Scientist: A tryptophan sits on a helix at our site on YedF, a sulfurtransferase-like selenium metabolism protein from Clostridia.

The target is: MNKDYVLLITSPGIGKGEEKLGKKLMTSYLHCLNEGEDLPSHILFLHEGVKLVVEETPVLTLLQSLAAKGVKILACGTCLDYFQIKDQVKVGEIGNMYGTRDILAWAGKVITIG

The starting antibody Fv is: VH: QVQLQESGPGLVKPSETLSLTCTVSGFFDRDYSYHWVRQAPGKGLEWLGVIRFNGNTNYNTPFTSRLTISVDTSKNQFSLKLSSVTAADTAVYYCARVDWGGNYHWGQGTLVTVSS VL: EIVLTQSPDFQSVTPKEKVTITCRASQSVDGELHWYQQKPDQSPKLLIKHSSRLVSGIPSRFSGSGSGTDFTLTINSLEAEDAATYYCQQSYSRPLTFGQGTKLEIK

Predicted structure:
């Protein structure tokens, strides 16, 4: 339906409380996203969400598949520096706040997960 | 492969307007930003300003009263006008595109001399 | 505006030596610091982006480090083709600014 939407992912998992459940839900969501045709134009990672572009989990493979389908993946540079993982990024590009601001402001729809 | 090419007069008289155009071989996209940078002979690089495909601009402070950057997406071009030039504006002027991954793609540069 | 100060301004170096160029920002730029090489009559060429990420196609003898206000570009085994002027540039805050440049020459 809407081709001009952006996912903003701020956590490695969906929901609070149960970490294992949250991470399982994130994996399941990205799997279902990969199976569909209504892909976001961008996935933006902020805060702890940036760990998903580094950690060797099933999520990393799913993100790489989304990138191969043309989804633009950006991880917050400030966040990567804070966690000292910038040189470990395995998918997507490092964004800055001017680029992030523009993408969020111009998106037809922004869906925040986390 | 994106290519950027600056064009315009190489000589401009003092107090007149310096006008340059950058032709981009690639597609204009909301993810890209389009920059002008200059370098006076023997000096360092100086950022002039940026424009997005939708026309939004941001200018370096010393130039806010004299600088206009514009875009024509139908021609894959963006342009620079710098009014009231002096000899201090003599420089090589570069256009550049910055893609969504933060990579700069520079034009070859064009020398503009401001002289009576 | 964020001022970037490079050191040294000029260095004459022997091939195969290690070269270190520093860039100090007047206030934090987090990791939004990039390094360029410029040879005479050429446009700048991006070497390192986001402080430490080597650009594709750039030789591995180039590396970058730092965060906040203090940054370093390192050339681990200088080659003759590395003679050039090097600039740091920050993209954290507008206006975007460049360091004054460091010229490397071969002895």
């Amino acid at each position: 339906m809407n081709k001009d939407y952006v996912l903003l992912i701020t956590s490695p998992g969906i929901g609070k409380g149960e970490e294992k459940l949250g991470k399982k839900l994130m994996t399941s969501y990205l799997h279902c996203l990969n199976e569909g045709e209504d892909l976001p134009s961008h996935i933006l990672f902020l805060h702890e969400g940036v760990k998903l572009v580094v950690e060797e989990t099933p999520v990393l493979t799913l993100l790489q598949s989304l990138a191969a389908k043309g989804v633009k993946i950006l991880a917050c540079g400030t966040c990567l520096d804070y966690f000292q993982i910038k040189d470990q990024v395995k998918v997507g590009e490092i964004g800055n706040m001017y680029g992030t601001r523009d993408i969020l402001a111009w998106a037809g729809k922004v869906i925040t997960i986390g | 492969q994106v290519q950027l090419q600056e064009s315009g007069p190489g000589l401009v008289k003092p107090s007149e307007t310096l006008s340059l155009t950058c032709t981009v071989s690639g597609f204009f996209d909301r993810d890209y930003s389009y920059h002008w940078v200059r370098q006076a002979p023997g000096k360092g690089l100086e950022w002039l300003g940026v424009i997005r495909f939708n026309g939004n601009t941001n200018y370096n402070t010393p130039f806010t009263s004299r600088l206009t950057i514009s875009v024509d997406t139908s021609k894959n071009q963006f342009s620079l006008k710098l009014s009231s030039v002096t000899a201090a504006d003599t420089a090589v002027y570069y256009c550049a595109r910055v893609d969504w991954g933060g990579n700069y793609h520079w034009g070859q540069g064009t020398l503009v001399t401001v002289s009576s | 505006e964020i001022v970037l100060t490079q050191s040294p301004d000029f260095q004459s170096v022997t091939p195969k030596e290690k070269v270190t160029i520093t860039c100090r920002a007047s206030q934090s730029v987090d990791g939004e610091l990039h390094w360029y090489q410029q040879k005479p009559d050429q446009s700048p060429k991006l070497l390192i982006k986001h402080s430490s990420r080597l650009v594709s196609g750039i030789p591995s003898r180039f590396s970058g480090s730092g965060s906040g206000t203090d940054f370093t570009l390192t050339i681990n085994s200088l080659e003759a083709e590395d003679a050039a002027t090097y600039y740091c540039q920050q993209s954290y805050s507008r206006p975007l600014t460049f360091g004054q440049g460091t010229k490397l020459e071969i002895k």

Colleague: That is Trp106. HC and LC mark the binder's heavy and light chains, each numbered sequentially; unmarked residues are the target's. All structures and outcomes here are computed, not measured.

Scientist: What's the likely effect of HC Arg30 to Asp with HC Gly101 to Phe?

Colleague: Likely a large loss in binding. HC Arg30, in CDR-H1, forms a salt bridge with Asp4, lies against Trp106 and hydrogen-bonds to its backbone. HC Gly101 grazes Glu93 and Ile94. The mutant has no reliable pose, so charge repulsion and crowding are only possibilities.

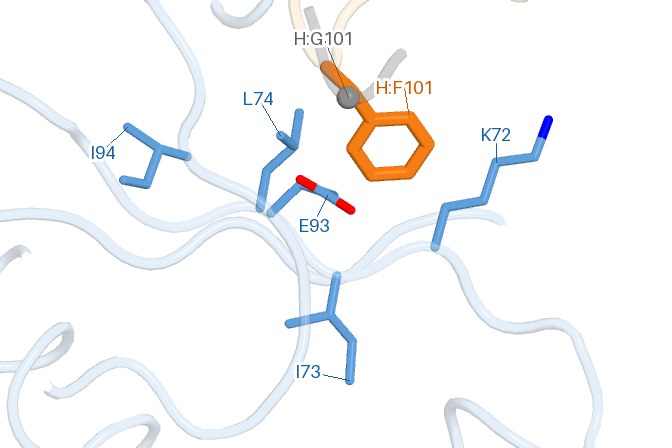
HC Gly101 to Phe near target Glu93 and Ile94, with the old residue gray, the new orange and the target blue. These views use one predicted model apiece and draw its polar contacts as dashes; the discussion ignores those that don't recur across predictions.

Scientist: I'm thinking about HC Asp31 to Lys with LC Gly31 to Ser. Worth it?

Colleague: Probably not; binding is predicted to fall sharply. HC Asp31 hydrogen-bonds to His42 and pairs with Lys72, while the LC Gly31 backbone bonds to Asp81 and Lys86. This mutant cannot be placed confidently. Lysine may repel Lys72, but either swap could be responsible.

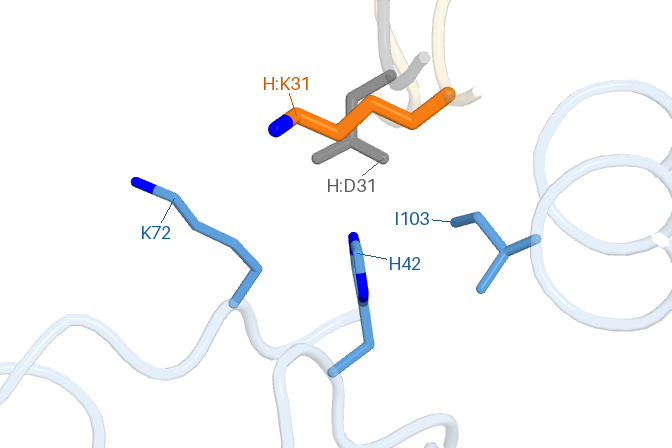
HC Asp31 to Lys near target His42 and Lys72.

Scientist: Would LC Gly31 to Asn with LC Glu32 to His be worth keeping?

Colleague: No, predicted binding declines steeply. LC Glu32 only brushes Gly95 and Asn96, and the new contacts are uncertain. Replacing glycine might disturb the backbone bonds of CDR-L1, though that swap isn't isolated.

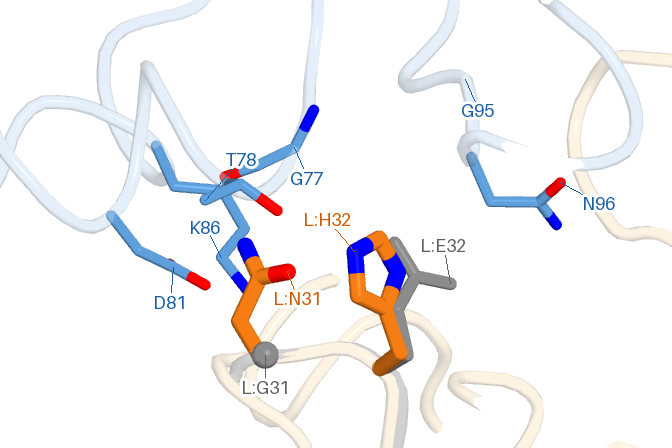
LC Gly31 to Asn and LC Glu32 to His, overlaid on the earlier pose, near target Asp81, Lys86 and Asn96.

Scientist: Better, worse or tie for HC Arg52 to Lys with HC Gly102 to Asp?

Colleague: Better, by prediction, so both enter the working design. Lysine preserves arginine's packing and salt bridge with the target's Asp102. In CDR-H3, the new aspartate hydrogen-bonds to Asn96, where glycine has no lasting contact. That bond may explain the gain, but the swaps come together.

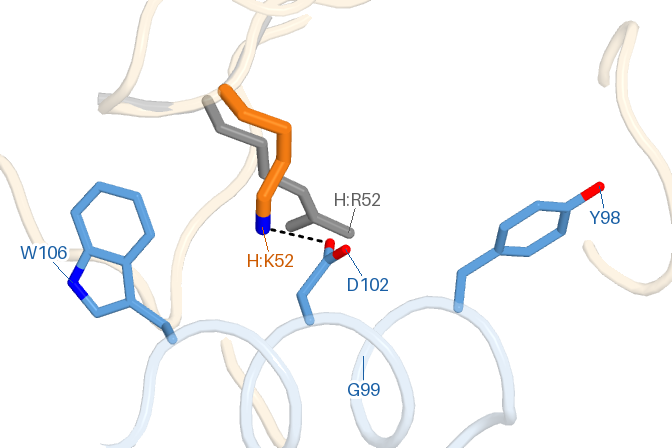
HC Arg52 to Lys near target Asp102 and Trp106.

Scientist: Is HC Arg30 to Tyr stronger or weaker than the working design?

Colleague: Weaker, in the predictions. Arginine meets both the side chain and backbone of Trp106, whereas tyrosine yields no dependable pose. A ring seems a poor substitute for that long, flexible, positive side chain.

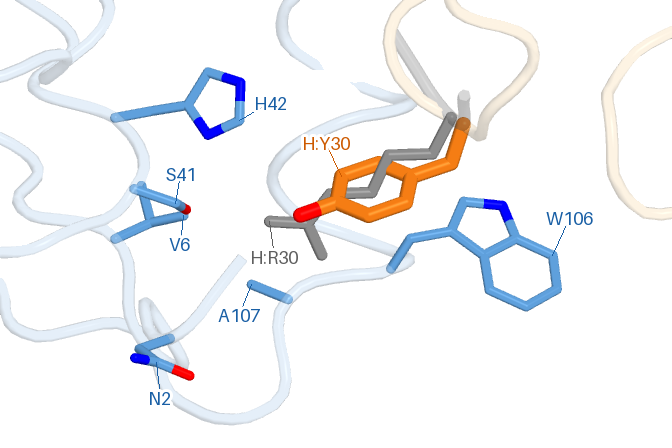
HC Arg30 to Tyr near target Ser41 and Trp106.

Scientist: How would LC Arg94 to Ala affect complex formation?

Colleague: It is predicted to be disfavoured. Alanine keeps the backbone hydrogen bond to Tyr98 but stops packing against it. Heavy-chain contacts shift too, and HC Asp29 loses its salt bridge to Lys72. The packing apparently outweighs arginine's closeness to the positive Arg101.

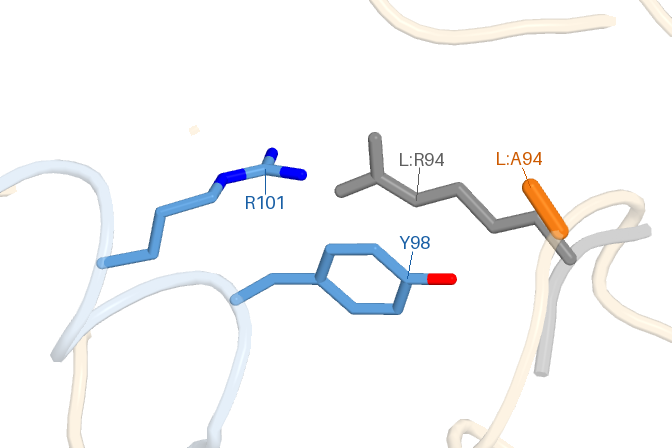
LC Arg94 to Ala near target Tyr98 and Arg101.

Scientist: What's the likely effect of LC Ser93 to Arg?

Colleague: Likely a gain in binding, and it carries forward. Either residue merely skims Tyr98, while HC Phe53 loses contact with Trp106 and LC Gly31 its bond to Asp81. The contacts don't explain this gain.

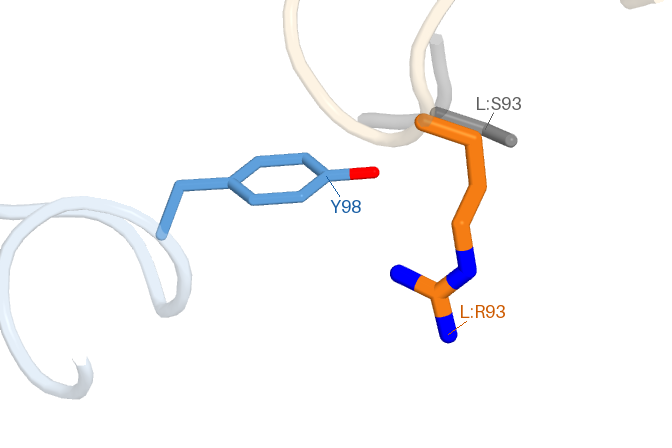
LC Ser93 to Arg near target Tyr98.

Scientist: Is HC Trp100 to Ile worth it?

Colleague: Probably, yes. A gain is predicted, and the working design takes it. Tryptophan rests against Lys72, Leu74 and Glu93; isoleucine meets Leu74 and Ile103, perhaps fitting that hydrophobic patch more neatly. The two contacts just lost return, although LC His50 loses its bond to the Ile94 backbone.

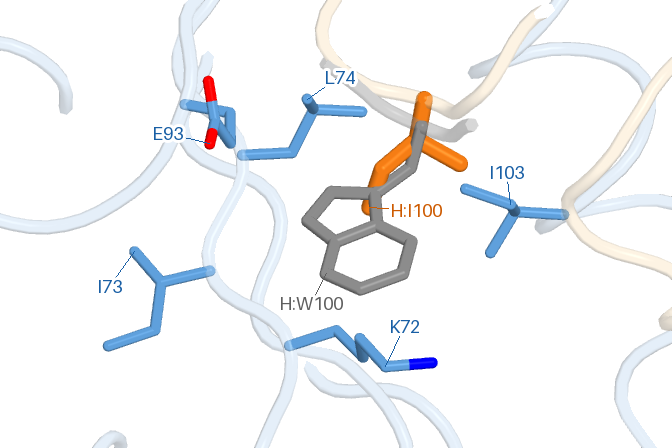
HC Trp100 to Ile near target Leu74 and Ile103.

Scientist: If HC Asp102 to Arg were adopted, would it be worth keeping?

Colleague: No, modelled binding drops a long way. The hydrogen bond to Asn96 gives way to a glancing touch. Arginine's length or positive charge may suit this spot poorly.

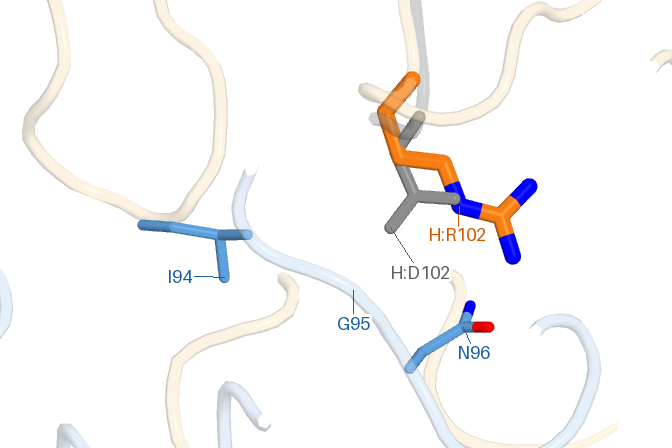
HC Asp102 to Arg near target Gly95 and Asn96.

Scientist: How would you tag HC Asp31 to Ser with HC Asn54 to Trp: better, worse or tie?

Colleague: Worse, as computed. Serine touches Ile103 but gives up His42 and Lys72. Tryptophan retains asparagine's contact with Trp106 and also reaches the target's Asp102. Plausibly, the added packing cannot repay the lost polar bonds.

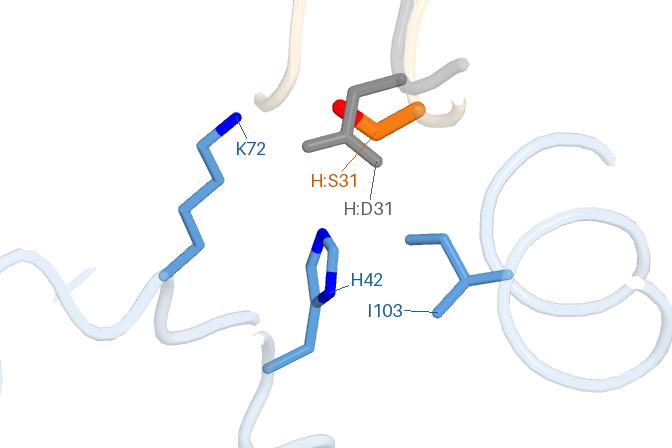
HC Asp31 to Ser near target His42, Lys72 and Ile103.

Scientist: Does HC Ile100 to Phe with LC Arg94 to Ser make a stronger or weaker binder?

Colleague: A weaker one is expected. Phenylalanine keeps Leu74 and Ile103 and adds the target's Gly99 and Asp102. Serine, like alanine, holds Tyr98 only by a backbone bond. HC Phe53 also leaves Trp106, and HC Lys52 nears the like-charged Arg101. Lost Tyr98 packing fits both mutants, so phenylalanine's own effect remains unclear.

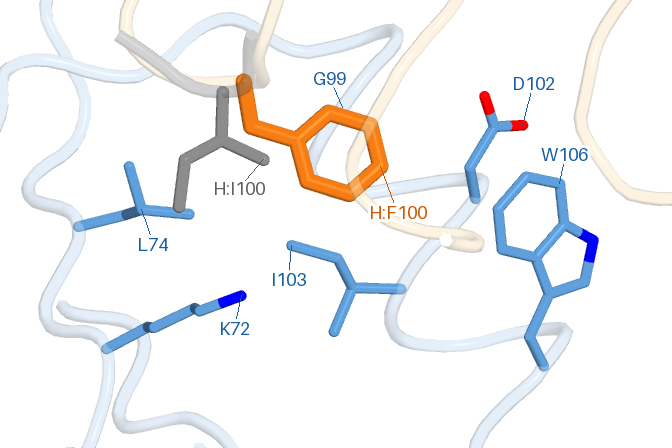
HC Ile100 to Phe near target Leu74, Asp102 and Ile103.

Scientist: Predict what HC Asn58 to Glu does to complex formation.

Colleague: It is predicted to leave it about unchanged, so the swap isn't kept. Asparagine has no consistent partner, while glutamate forms a salt bridge with Arg101. The cost of stripping water from those charges may cancel the benefit.

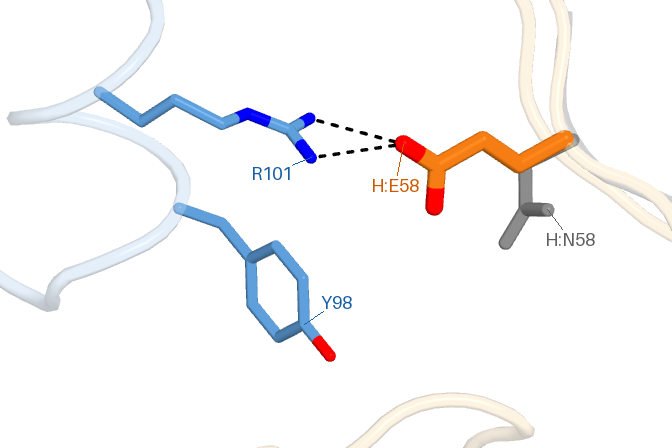
HC Asn58 to Glu near target Tyr98 and Arg101.

Scientist: What's likely from HC Arg30 to Ile with LC Arg94 to Val?

Colleague: Likely a large loss in binding. In the working design, HC Arg30 engages Asp4, Ser41 and Trp106, and LC Arg94 lies against Tyr98. No trustworthy pose emerges for the mutant. Short, branched side chains presumably lack the reach and polar groups for those roles.

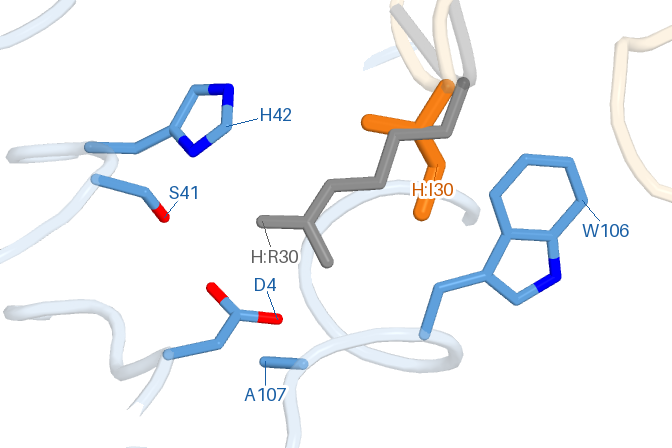
HC Arg30 to Ile, overlaid on the earlier pose, near target Asp4, Ser41 and Trp106.

Scientist: How about HC Asp102 to Leu with LC Arg93 to Tyr? Worth it?

Colleague: Not for binding; no real change is expected, and neither is kept. Leucine trades the Asn96 hydrogen bond for packing against Gly95 and Asn96, while tyrosine, like arginine, hardly meets Tyr98. New bonds from LC Glu32 to Asn96 and LC His50 to Ile94 may compensate, so aspartate seems replaceable here.

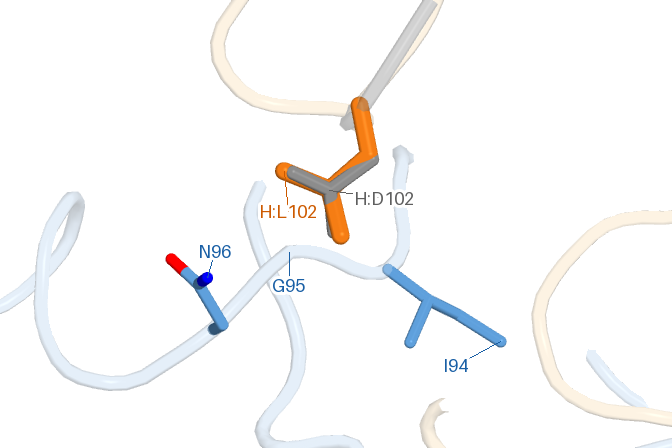
HC Asp102 to Leu near target Gly95 and Asn96.

Scientist: Would HC Asp31 to Arg be worth adopting?

Colleague: No, predicted binding declines severely. Aspartate's bonds to His42 and Lys72 give way to an uncertain pose. Lysine, serine and arginine all appear here in losing mutants, suggesting that Lys72 wants a negative partner.

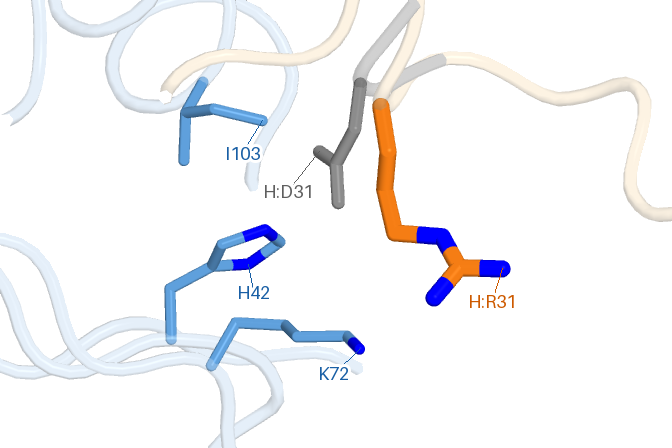
HC Asp31 to Arg near target His42 and Lys72.

Scientist: Better, worse or tie for LC Ser51 to Thr with LC Tyr92 to Phe?

Colleague: Better, as modelled, and both are kept. Threonine loses serine's faint touch on Lys86; phenylalanine brushes Thr78 as well as the Tyr98 that tyrosine grazes. LC Asp30 gains packing on Thr78 and a backbone bond to Lys86, but approaches the negative Asp81. Backbone bonds from LC Gly31 to Asp81 and LC His50 to Lys86 disappear. These mixed shifts offer no clear cause.

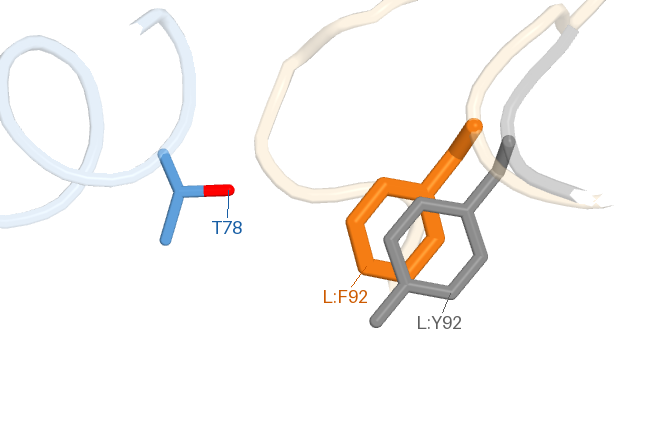
LC Tyr92 to Phe near target Thr78.

Scientist: Which design comes out best overall?

Colleague: This one, with a confident interface and predicted binding far better than the start. It carries HC Arg52 to Lys, HC Trp100 to Ile, HC Gly102 to Asp, LC Ser51 to Thr, LC Tyr92 to Phe and LC Ser93 to Arg.

Its sequence is: VH: QVQLQESGPGLVKPSETLSLTCTVSGFFDRDYSYHWVRQAPGKGLEWLGVIKFNGNTNYNTPFTSRLTISVDTSKNQFSLKLSSVTAADTAVYYCARVDIGDNYHWGQGTLVTVSS VL: EIVLTQSPDFQSVTPKEKVTITCRASQSVDGELHWYQQKPDQSPKLLIKHTSRLVSGIPSRFSGSGSGTDFTLTINSLEAEDAATYYCQQSFRRPLTFGQGTKLEIK

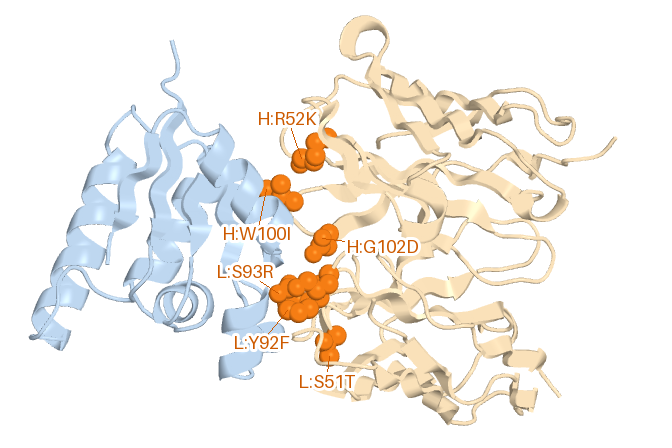
The final complex, with the target pale blue, the binder pale orange and changed side chains as orange spheres.

Scientist: So what does this target want from a binder?

Colleague: The predictions favour arginine at HC 30 for Asp4 and Trp106, aspartate at HC 31 for His42 and Lys72, and arginine's long side chain at LC 94 against Tyr98. They prefer compact, hydrophobic isoleucine to tryptophan at HC 100, beside Leu74. The best design also keeps a positive HC 52 for the target's Asp102, and glycine at LC 31, whose replacement appears only in paired swaps. HC 102 accepts aspartate or, in one pairing, leucine against Asn96.

They argue against positive residues at HC 31, arginine at HC 102, replacing HC Arg30 and shortening LC Arg94. An extra salt bridge or more packing does not by itself ensure a predicted gain.